Engineer: A tryptophan sits among the aromatic residues of this site on the probable FK506-binding protein of Corynebacterium glutamicum. The binder is an antibody Fv, numbered sequentially along each chain.

Target: MEKPQIELPVGPAPEDLVISDIIVGEGAEARPGGEVEVHYVGVDFETGEEFDSSWDRGQTSQFPLNGLIAGWQEGIPGMKVGGRRQLTIPPEAAYGPEGSGHPLSGRTLVFIIDLISA

Starting design: VH: QVELVQSGAEVKKPGESLKISCKGSGYTFTSYLLGWVRQAPGKGLEWMGIILPTLGKNRYSPSFQGQVTISADKSISTAYLQWSSLKASDTAMYYCARHGEILRPHTLEYWGQGTLVTVSS VL: DIALTQPASVSGSPGQSITISCTGTSSDIGDDLYISWYQQHPGKAPKLMIYEDSKRASGVSNRFSGSKSGNTASLTISGLQAEDEADYYCSSQKEHSLYTVFGGGTKLTVL

Here is the predicted structure of the unmutated complex.
């Protein structure tokens, strides 16, 4: 698959995590706390600025879901391999409220995630 | 190989400005956050702050807010630490260090060799 | 203002095990905080030894182990060797925050 272009959601930032399937996969299902291999891209909800991309690194990323931001821990389980999912993640499930120690604190983030293996 | 190469040692007088650099190589510079750590002579490590080079967004430890400027030029894979007016108490070793991936950012696995800044009259 | 307290120094003989403690409040050390340990030889940059409380960094000897219980993190070095003589720093970092607090450091002397 190719790196997606993100079209920002219309309207105000959601208060809670929003999970939207773009492509429903047919393979193995990601489980809570499991290891996943993904391609992904992340942008700022308000500005559209891209802050991270595995596509730009030219390889997938492999993560244990435990230890990732809460929006990923909650939003990835139930994805099946071959799927593409959009997560819109409010600050409390991302890098915390404004004034926390992360440069993206206070921001609502949009990720598009391809599940490559689970 | 991931490598962070810092600019050379500096000897300055109080009131002078200074900008030191940290060039990253062997990895995608814009995919990781880069932090700065101070170590005064004979003292411990102090985290100063961090930058997300992709967006130029930074954060500072409260102890360093307003004392230094952290910046980056992603076109040359380089981060900077800058003072507008040095004090004798700024005499220290300064390290850049790469934080983990943005989704898992909590380690400082790769460190530069350090830049010794000496400020004396 | 952060108070991660380490002993100023510890010592041990070659072959012994030693433990370096790192004590803070629940806001400095806790279930949603990651503890790391760094080794620093004189004139060198710090080296990551332990991350996420107990995981060894790549290339680090299994003589080094980390643990966390309550408000105390511990670095244990077994089979002490002369090259282990260095300064050791704990650090804490909130799970998704980059704000990093270092302890005051512990000088390990191998006698």
């Amino acid at each position: 698959m190719e790196k997606p272009q993100i079209e920002l959601p219309v309207g105000p930032a959601p208060e809670d995590l929003v999970i939207s399937d773009i492509i429903v996969g047919e393979g193995a299902e990601a489980r809570p706390g499991g290891e996943v291999e993904v391609h992904y891209v992340g942008v700022d909800f308000e500005t559209g600025e891209e802050f991270d991309s595995s596509w730009d690194r030219g390889q997938t990323s492999q993560f244990p879901l435990n230890g990732l931001i809460a929006g990923w821990q909650e939003g990835i389980p139930g994805m099946k391999v071959g799927g593409r999912r959009q997560l819109t993640i409010p600050p409390e499930a991302a890098y915390g409220p404004e004034g926390s120690g992360h440069p993206l604190s206070g921001r609502t983030l949009v990720f598009i995630i391809d599940l490559i293996s689970a | 190989q991931v490598e962070l190469v810092q600019s050379g040692a500096e000897v300055k007088k109080p009131g002078e400005s200074l900008k030191i650099s940290c060039k990253g190589s062997g990895y995608t510079f814009t995919s990781y956050l880069l932090g700065w750590v101070r170590q005064a002579p004979g003292k411990g490590l102090e985290w100063m702050g961090i930058i997300l080079p992709t967006l130029g967004k930074n954060r500072y430890s409260p102890s360093f807010q307003g004392q230094v400027t952290i910046s980056a030029d992603k076109s040359i894979s380089t981060a900077y630490l800058q003072w507008s007016s040095l004090k004798a108490s700024d005499t220290a070793m300064y390290y850049c260090a790469r934080h983990g991936e943005i989704l898992r950012p909590h380690t400082l696995e790769y460190w530069g060799q350090g830049t010794l800044v000496t400020v004396s009259s | 203002d952060i108070a991660l307290t380490q002993p100023a120094s510890v010592s041990g003989s070659p072959g012994q095990s030693i433990t370096i403690s790192c004590t803070g409040t629940s806001s400095d050390i806790g279930d949603d905080l990651y503890i790391s340990w760094y080794q620093q030889h004189p004139g060198k940059a710090p080296k990551l030894m332990i991350y996420e409380d107990s995981k060894r960094a790549s290339g680090v000897s299994n003589r080094f182990s980390g643990s966390k219980s309550g408000n105390t993190a511990s670095l244990t070095i077994s089979g002490l060797q002369a090259e282990d003589e260095a300064d050791y720093y704990c650090s804490s970092q909130k799970e998704h925050s980059l704000y990093t607090v270092f302890g005051g450091g512990t000088k390990l002397t191998v006698l």

What reaches that tryptophan?

Analyst: Heavy Leu103, in CDR-H3, rests against target Trp72, Tyr40, Phe63, Ile69 and Phe111. All structures here, and all verdicts on binding, are computed rather than measured.

Engineer: What does heavy S31K+L52W with light L98Y do?

Analyst: It is predicted to diminish binding sharply. Originally, heavy Ser31 hydrogen-bonds to target Arg57, while both leucines lie against the loop around target Pro103. Larger side chains may crowd these spots, but the variant cannot be placed reliably, so that remains a guess.

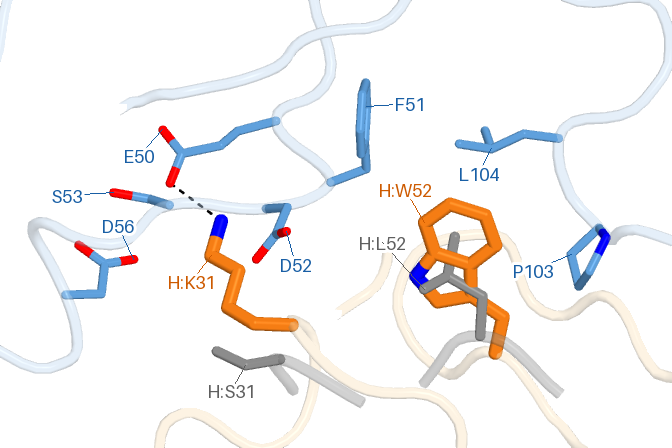
Heavy S31K+L52W near target Asp52, Pro103 and Leu104, with old side chains gray, new ones orange and target residues blue. In every panel, a dashed line is a polar contact in that particular model; some don't hold up in repeat predictions, and the text doesn't count them.

Engineer: And heavy T28A+L103A with light L98A?

Analyst: Predicted binding hardly moves, so the start remains the working design. Heavy Ala28 still meets target Arg57, but heavy Ala103 largely vacates the aromatic pocket. New hydrogen bonds, including one between the backbones of light Ala98 and target Gly101, may compensate.

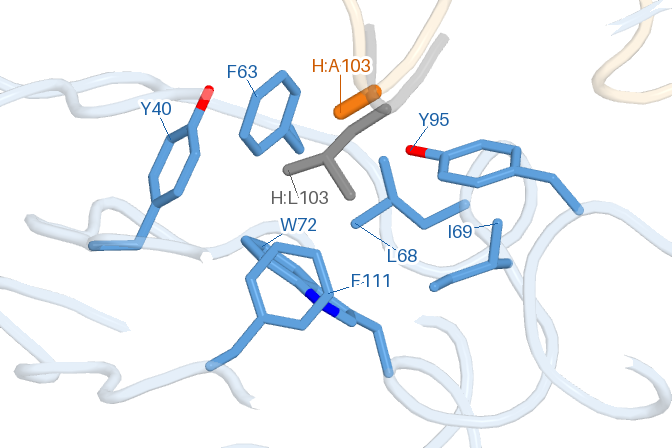
Heavy L103A among target Tyr40, Phe63, Trp72 and Phe111.

Engineer: What about heavy R59H with light Y34Q?

Analyst: The pair is predicted to boost binding and is carried forward. Heavy His59 keeps contact with target Gly101 but loses arginine's hydrogen bonds to target His102 and Ser105. Light Tyr34 only grazes target Gly67, and glutamine finds no lasting partner. These contacts do not explain the gain.

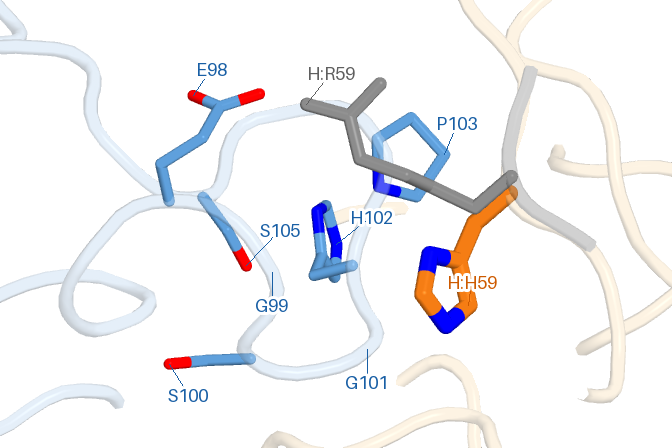
Heavy R59H beside target Gly101, His102 and Ser105.

Engineer: How does heavy H59R with light E95K+H96F fare?

Analyst: A large boost in binding is predicted, and this becomes the working design. Heavy Arg59 regains target Pro103 and Ser105. In CDR-L3, Lys95 hydrogen-bonds to the backbone of target Asn66, a residue glutamate only brushes. Light Phe96 gives up histidine's bond to target Leu68 but extends the packing to target Tyr95. No substitution can be credited alone.

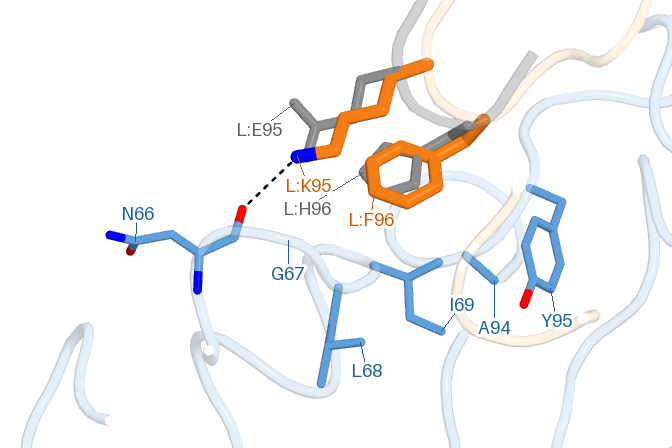
Light E95K+H96F near target Asn66, Leu68, Ile69 and Tyr95.

Engineer: What comes of heavy R59T+I102Y?

Analyst: This variant is predicted to diminish binding greatly. Heavy Thr59 bonds to the backbone of target His102 but loses target Pro103 and Ser105. Heavy Tyr102 keeps isoleucine's contacts with target Phe51, Asp52 and Tyr95, while light Phe96 loses that tyrosine. Threonine's short reach or the added ring's bulk could be responsible.

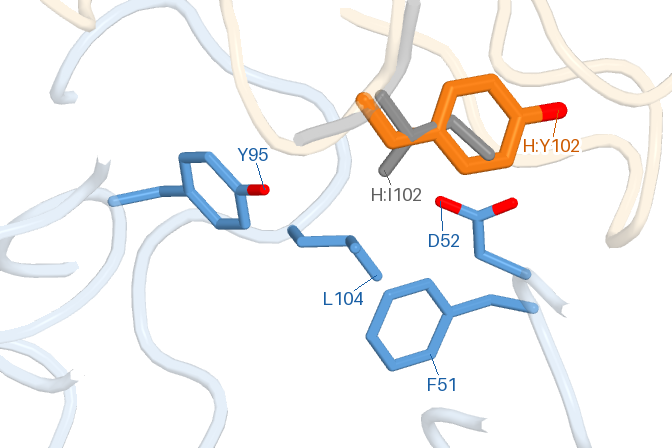
Heavy I102Y beside target Phe51, Asp52 and Tyr95.

Engineer: And heavy H106A with light K95L+F96H+L98A?

Analyst: Binding is predicted to stay level, and the working design stands. Heavy position 106 has no stable contact either way. Light Leu95 cannot make lysine's bond to target Asn66, but light His96 bonds to the target backbone from Gly67 to Ile69. Light Ala98 trades packing against target His102 for a backbone bond to target Gly101. These exchanges may cancel.

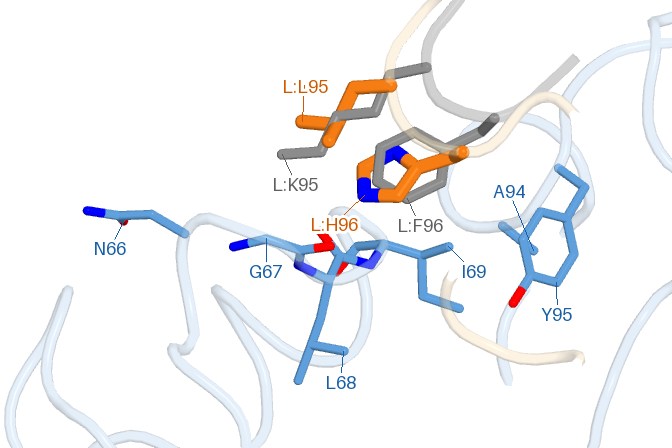
Light K95L+F96H along target Asn66 to Ile69.

Engineer: What about heavy I50H with light K95Y?

Analyst: Together they are predicted to diminish binding severely. Heavy His50 keeps isoleucine's contact with target Pro103 and adds a bond to target Gly101, while light Tyr95 bonds to target Gly67 as well as Asn66. Elsewhere, however, heavy Ser31 loses its bond to target Arg57, and CDR-H2 loses contacts with target Phe51. The local gains may come at the expense of overall fit.

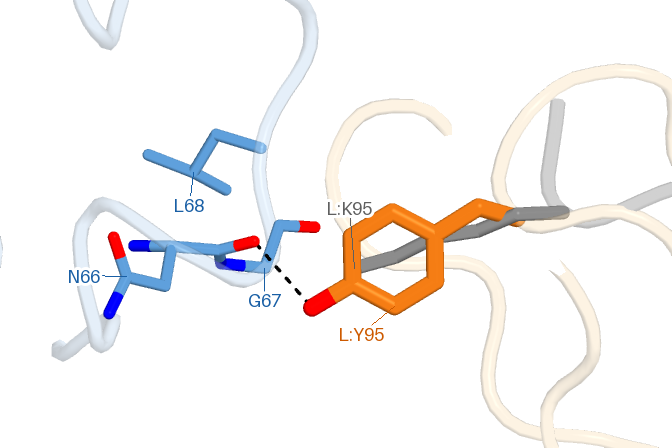
Light K95Y beside target Asn66, Gly67 and Leu68.

Engineer: How does heavy T54A+K57R with light L98A compare?

Analyst: It is predicted to boost binding slightly, so all three are kept. Heavy Lys57 sits near the like charge of target Arg107. Arginine shares that drawback, but forms a salt bridge with target Glu98 and bonds to the backbone of target Pro103. Heavy Ala54 stays against target Phe51 without threonine's hydrogen bond, and light Ala98 again swaps target His102 for Gly101. The new polar contacts plausibly outweigh the losses.

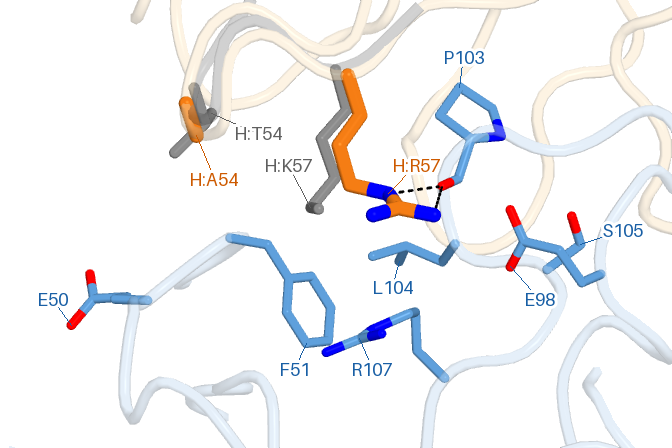
Heavy T54A+K57R near target Phe51, Glu98, Pro103 and Arg107.

Engineer: And light K95L+F96H alone?

Analyst: The prediction is essentially unchanged binding, so the pair is not adopted. Light Leu95 gives up the backbone bond to target Asn66, while light His96 gains one to target Leu68 and preserves most of phenylalanine's packing. It looks like an even trade.

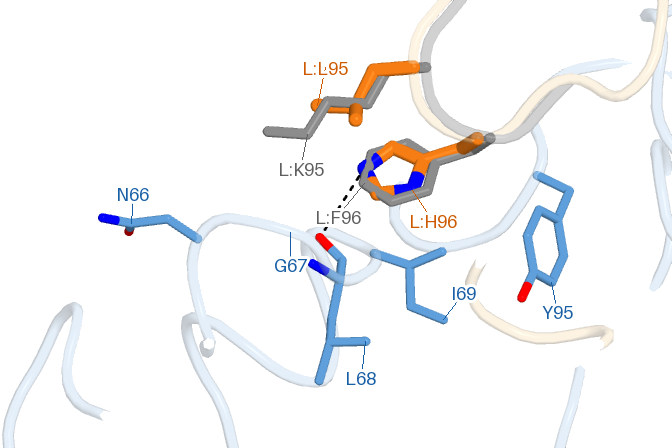
Light K95L+F96H near target Asn66, Leu68 and Tyr95.

Engineer: What does heavy R57E do?

Analyst: Reversing the charge is predicted to leave binding about the same, and arginine stays. The salt bridge to target Glu98 gives way to one with target Arg107. With both charges nearby, either kind of side chain can apparently find a partner.

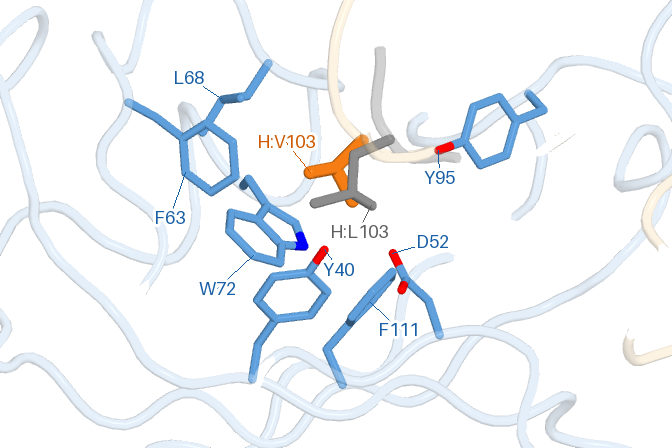
Heavy L103V among target Phe63, Trp72 and Phe111.

Engineer: That leaves a step in the order to fill in: ahead of the charge reversal comes heavy Y32Q+L103V with light Y99L, on the same working design. How does it fare?

Analyst: It is predicted to diminish binding. Heavy Val103 loses target Tyr40 and a backbone bond to target Tyr95, and heavy Gln32 scarcely reaches target Arg57, where tyrosine packs. Light position 99 only skims target Gly101 either way. Since a variant with heavy Ala103 holds level, a smaller pocket residue may not be the whole explanation. The charge reversal therefore also starts from an unchanged working design.

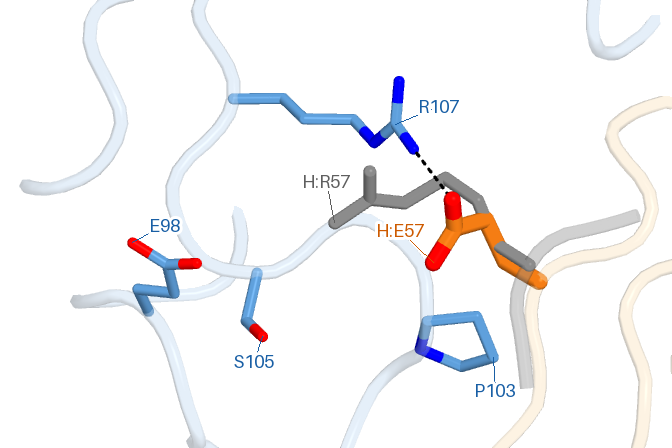
Heavy R57E near target Glu98 and Arg107.

Engineer: What about heavy S31T with light K95L+F96H+Y99D?

Analyst: A slight boost in binding is predicted, making this the working design. Heavy Thr31 leans on target Asp52 instead of Arg57, which heavy Glu101 now meets. Light Leu95 and His96 repeat their exchange of hydrogen bonds, and light Asp99, like tyrosine, only grazes target Gly101. Since K95L+F96H alone is neutral, the gain probably involves S31T or Y99D.

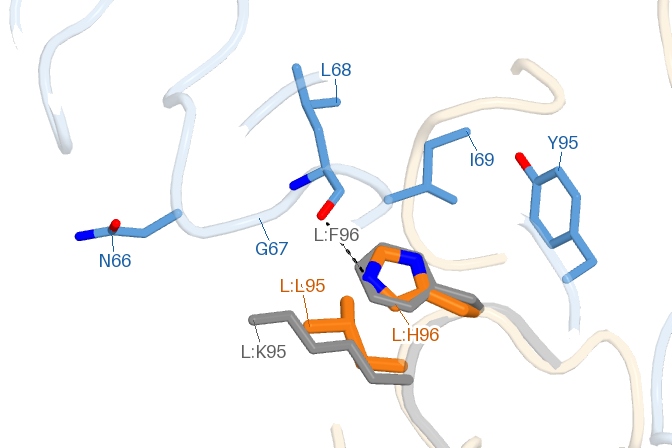
Light K95L+F96H beside target Asn66, Gly67 and Leu68.

Engineer: And heavy N58T?

Analyst: It is predicted to boost binding a little and is kept. Asparagine has no persistent target contact, and threonine only brushes target Pro103. The contacts explain little, though threonine might steady CDR-H2.

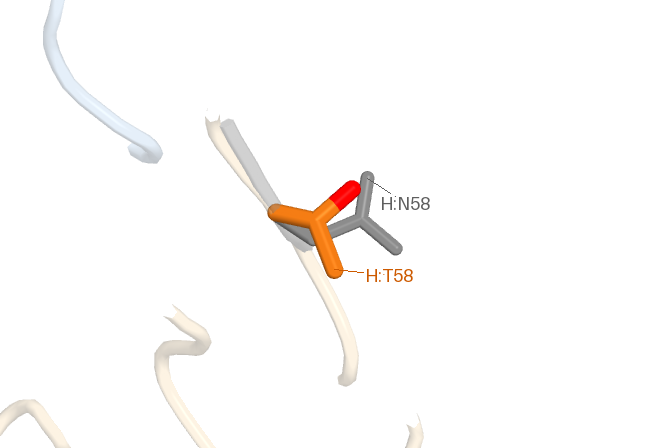
Heavy N58T, with no target residue close enough to draw.

Engineer: How does heavy L103F+R104W with light D99Y fare?

Analyst: That combination is predicted to diminish binding and is dropped. Heavy Phe103 adds target Leu68 and Ile69 to leucine's contacts. Heavy Trp104 spreads onto target Pro64 and Gly67 but loses arginine's bond to the backbone of target Gln62. Light Tyr99 bonds to target Gly101 through its backbone, where aspartate packs. Heavy Glu101 also loses its bond to target Ser61, so the bulkier rings may displace CDR-H3.

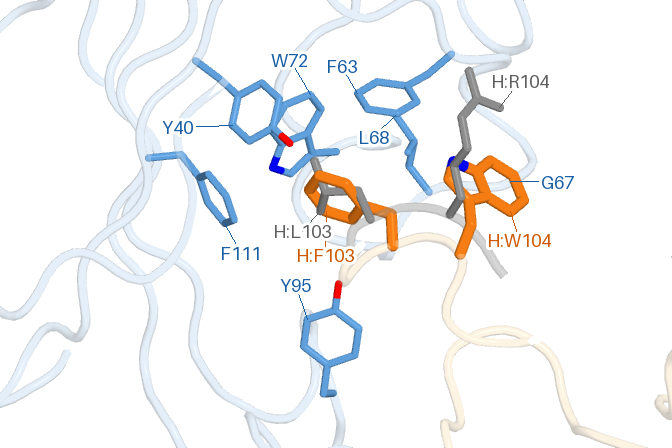
Heavy L103F+R104W near target Phe63, Gly67, Leu68 and Trp72.

Engineer: Which design is best overall?

Analyst: The one that adds heavy N58T, predicted to bind far better than the start. It carries heavy S31T+T54A+K57R+N58T and light Y34Q+E95L+L98A+Y99D.

Final design: VH: QVELVQSGAEVKKPGESLKISCKGSGYTFTTYLLGWVRQAPGKGLEWMGIILPALGRTRYSPSFQGQVTISADKSISTAYLQWSSLKASDTAMYYCARHGEILRPHTLEYWGQGTLVTVSS VL: DIALTQPASVSGSPGQSITISCTGTSSDIGDDLQISWYQQHPGKAPKLMIYEDSKRASGVSNRFSGSKSGNTASLTISGLQAEDEADYYCSSQKLHSADTVFGGGTKLTVL

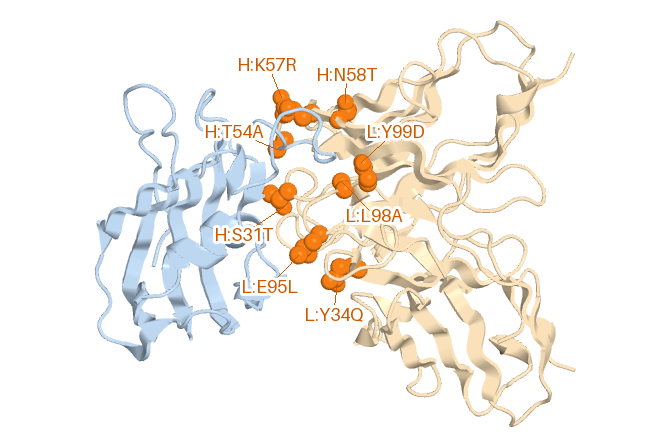
The final complex, with the target pale blue, the binder pale orange and side chains that differ from the start as orange spheres.

Engineer: What does this target want from a binder?

Analyst: The predictions favor medium-sized aliphatic residues at the center: heavy Leu103 against target Trp72, heavy Ile102 against target Phe51, and heavy Ile50 and Leu52 against target Pro103. Around them, they favor either charge at heavy 57, threonine at heavy 58, and histidine or phenylalanine at light 96, against target Leu68 and Ile69. Heavy Arg59 and a small light Ala98 suit the loop around target Gly101. They disfavor variants with aromatic rings at heavy 50, 52, 102 or 103, although each such substitution comes with others, and added contacts alone do not assure stronger predicted binding.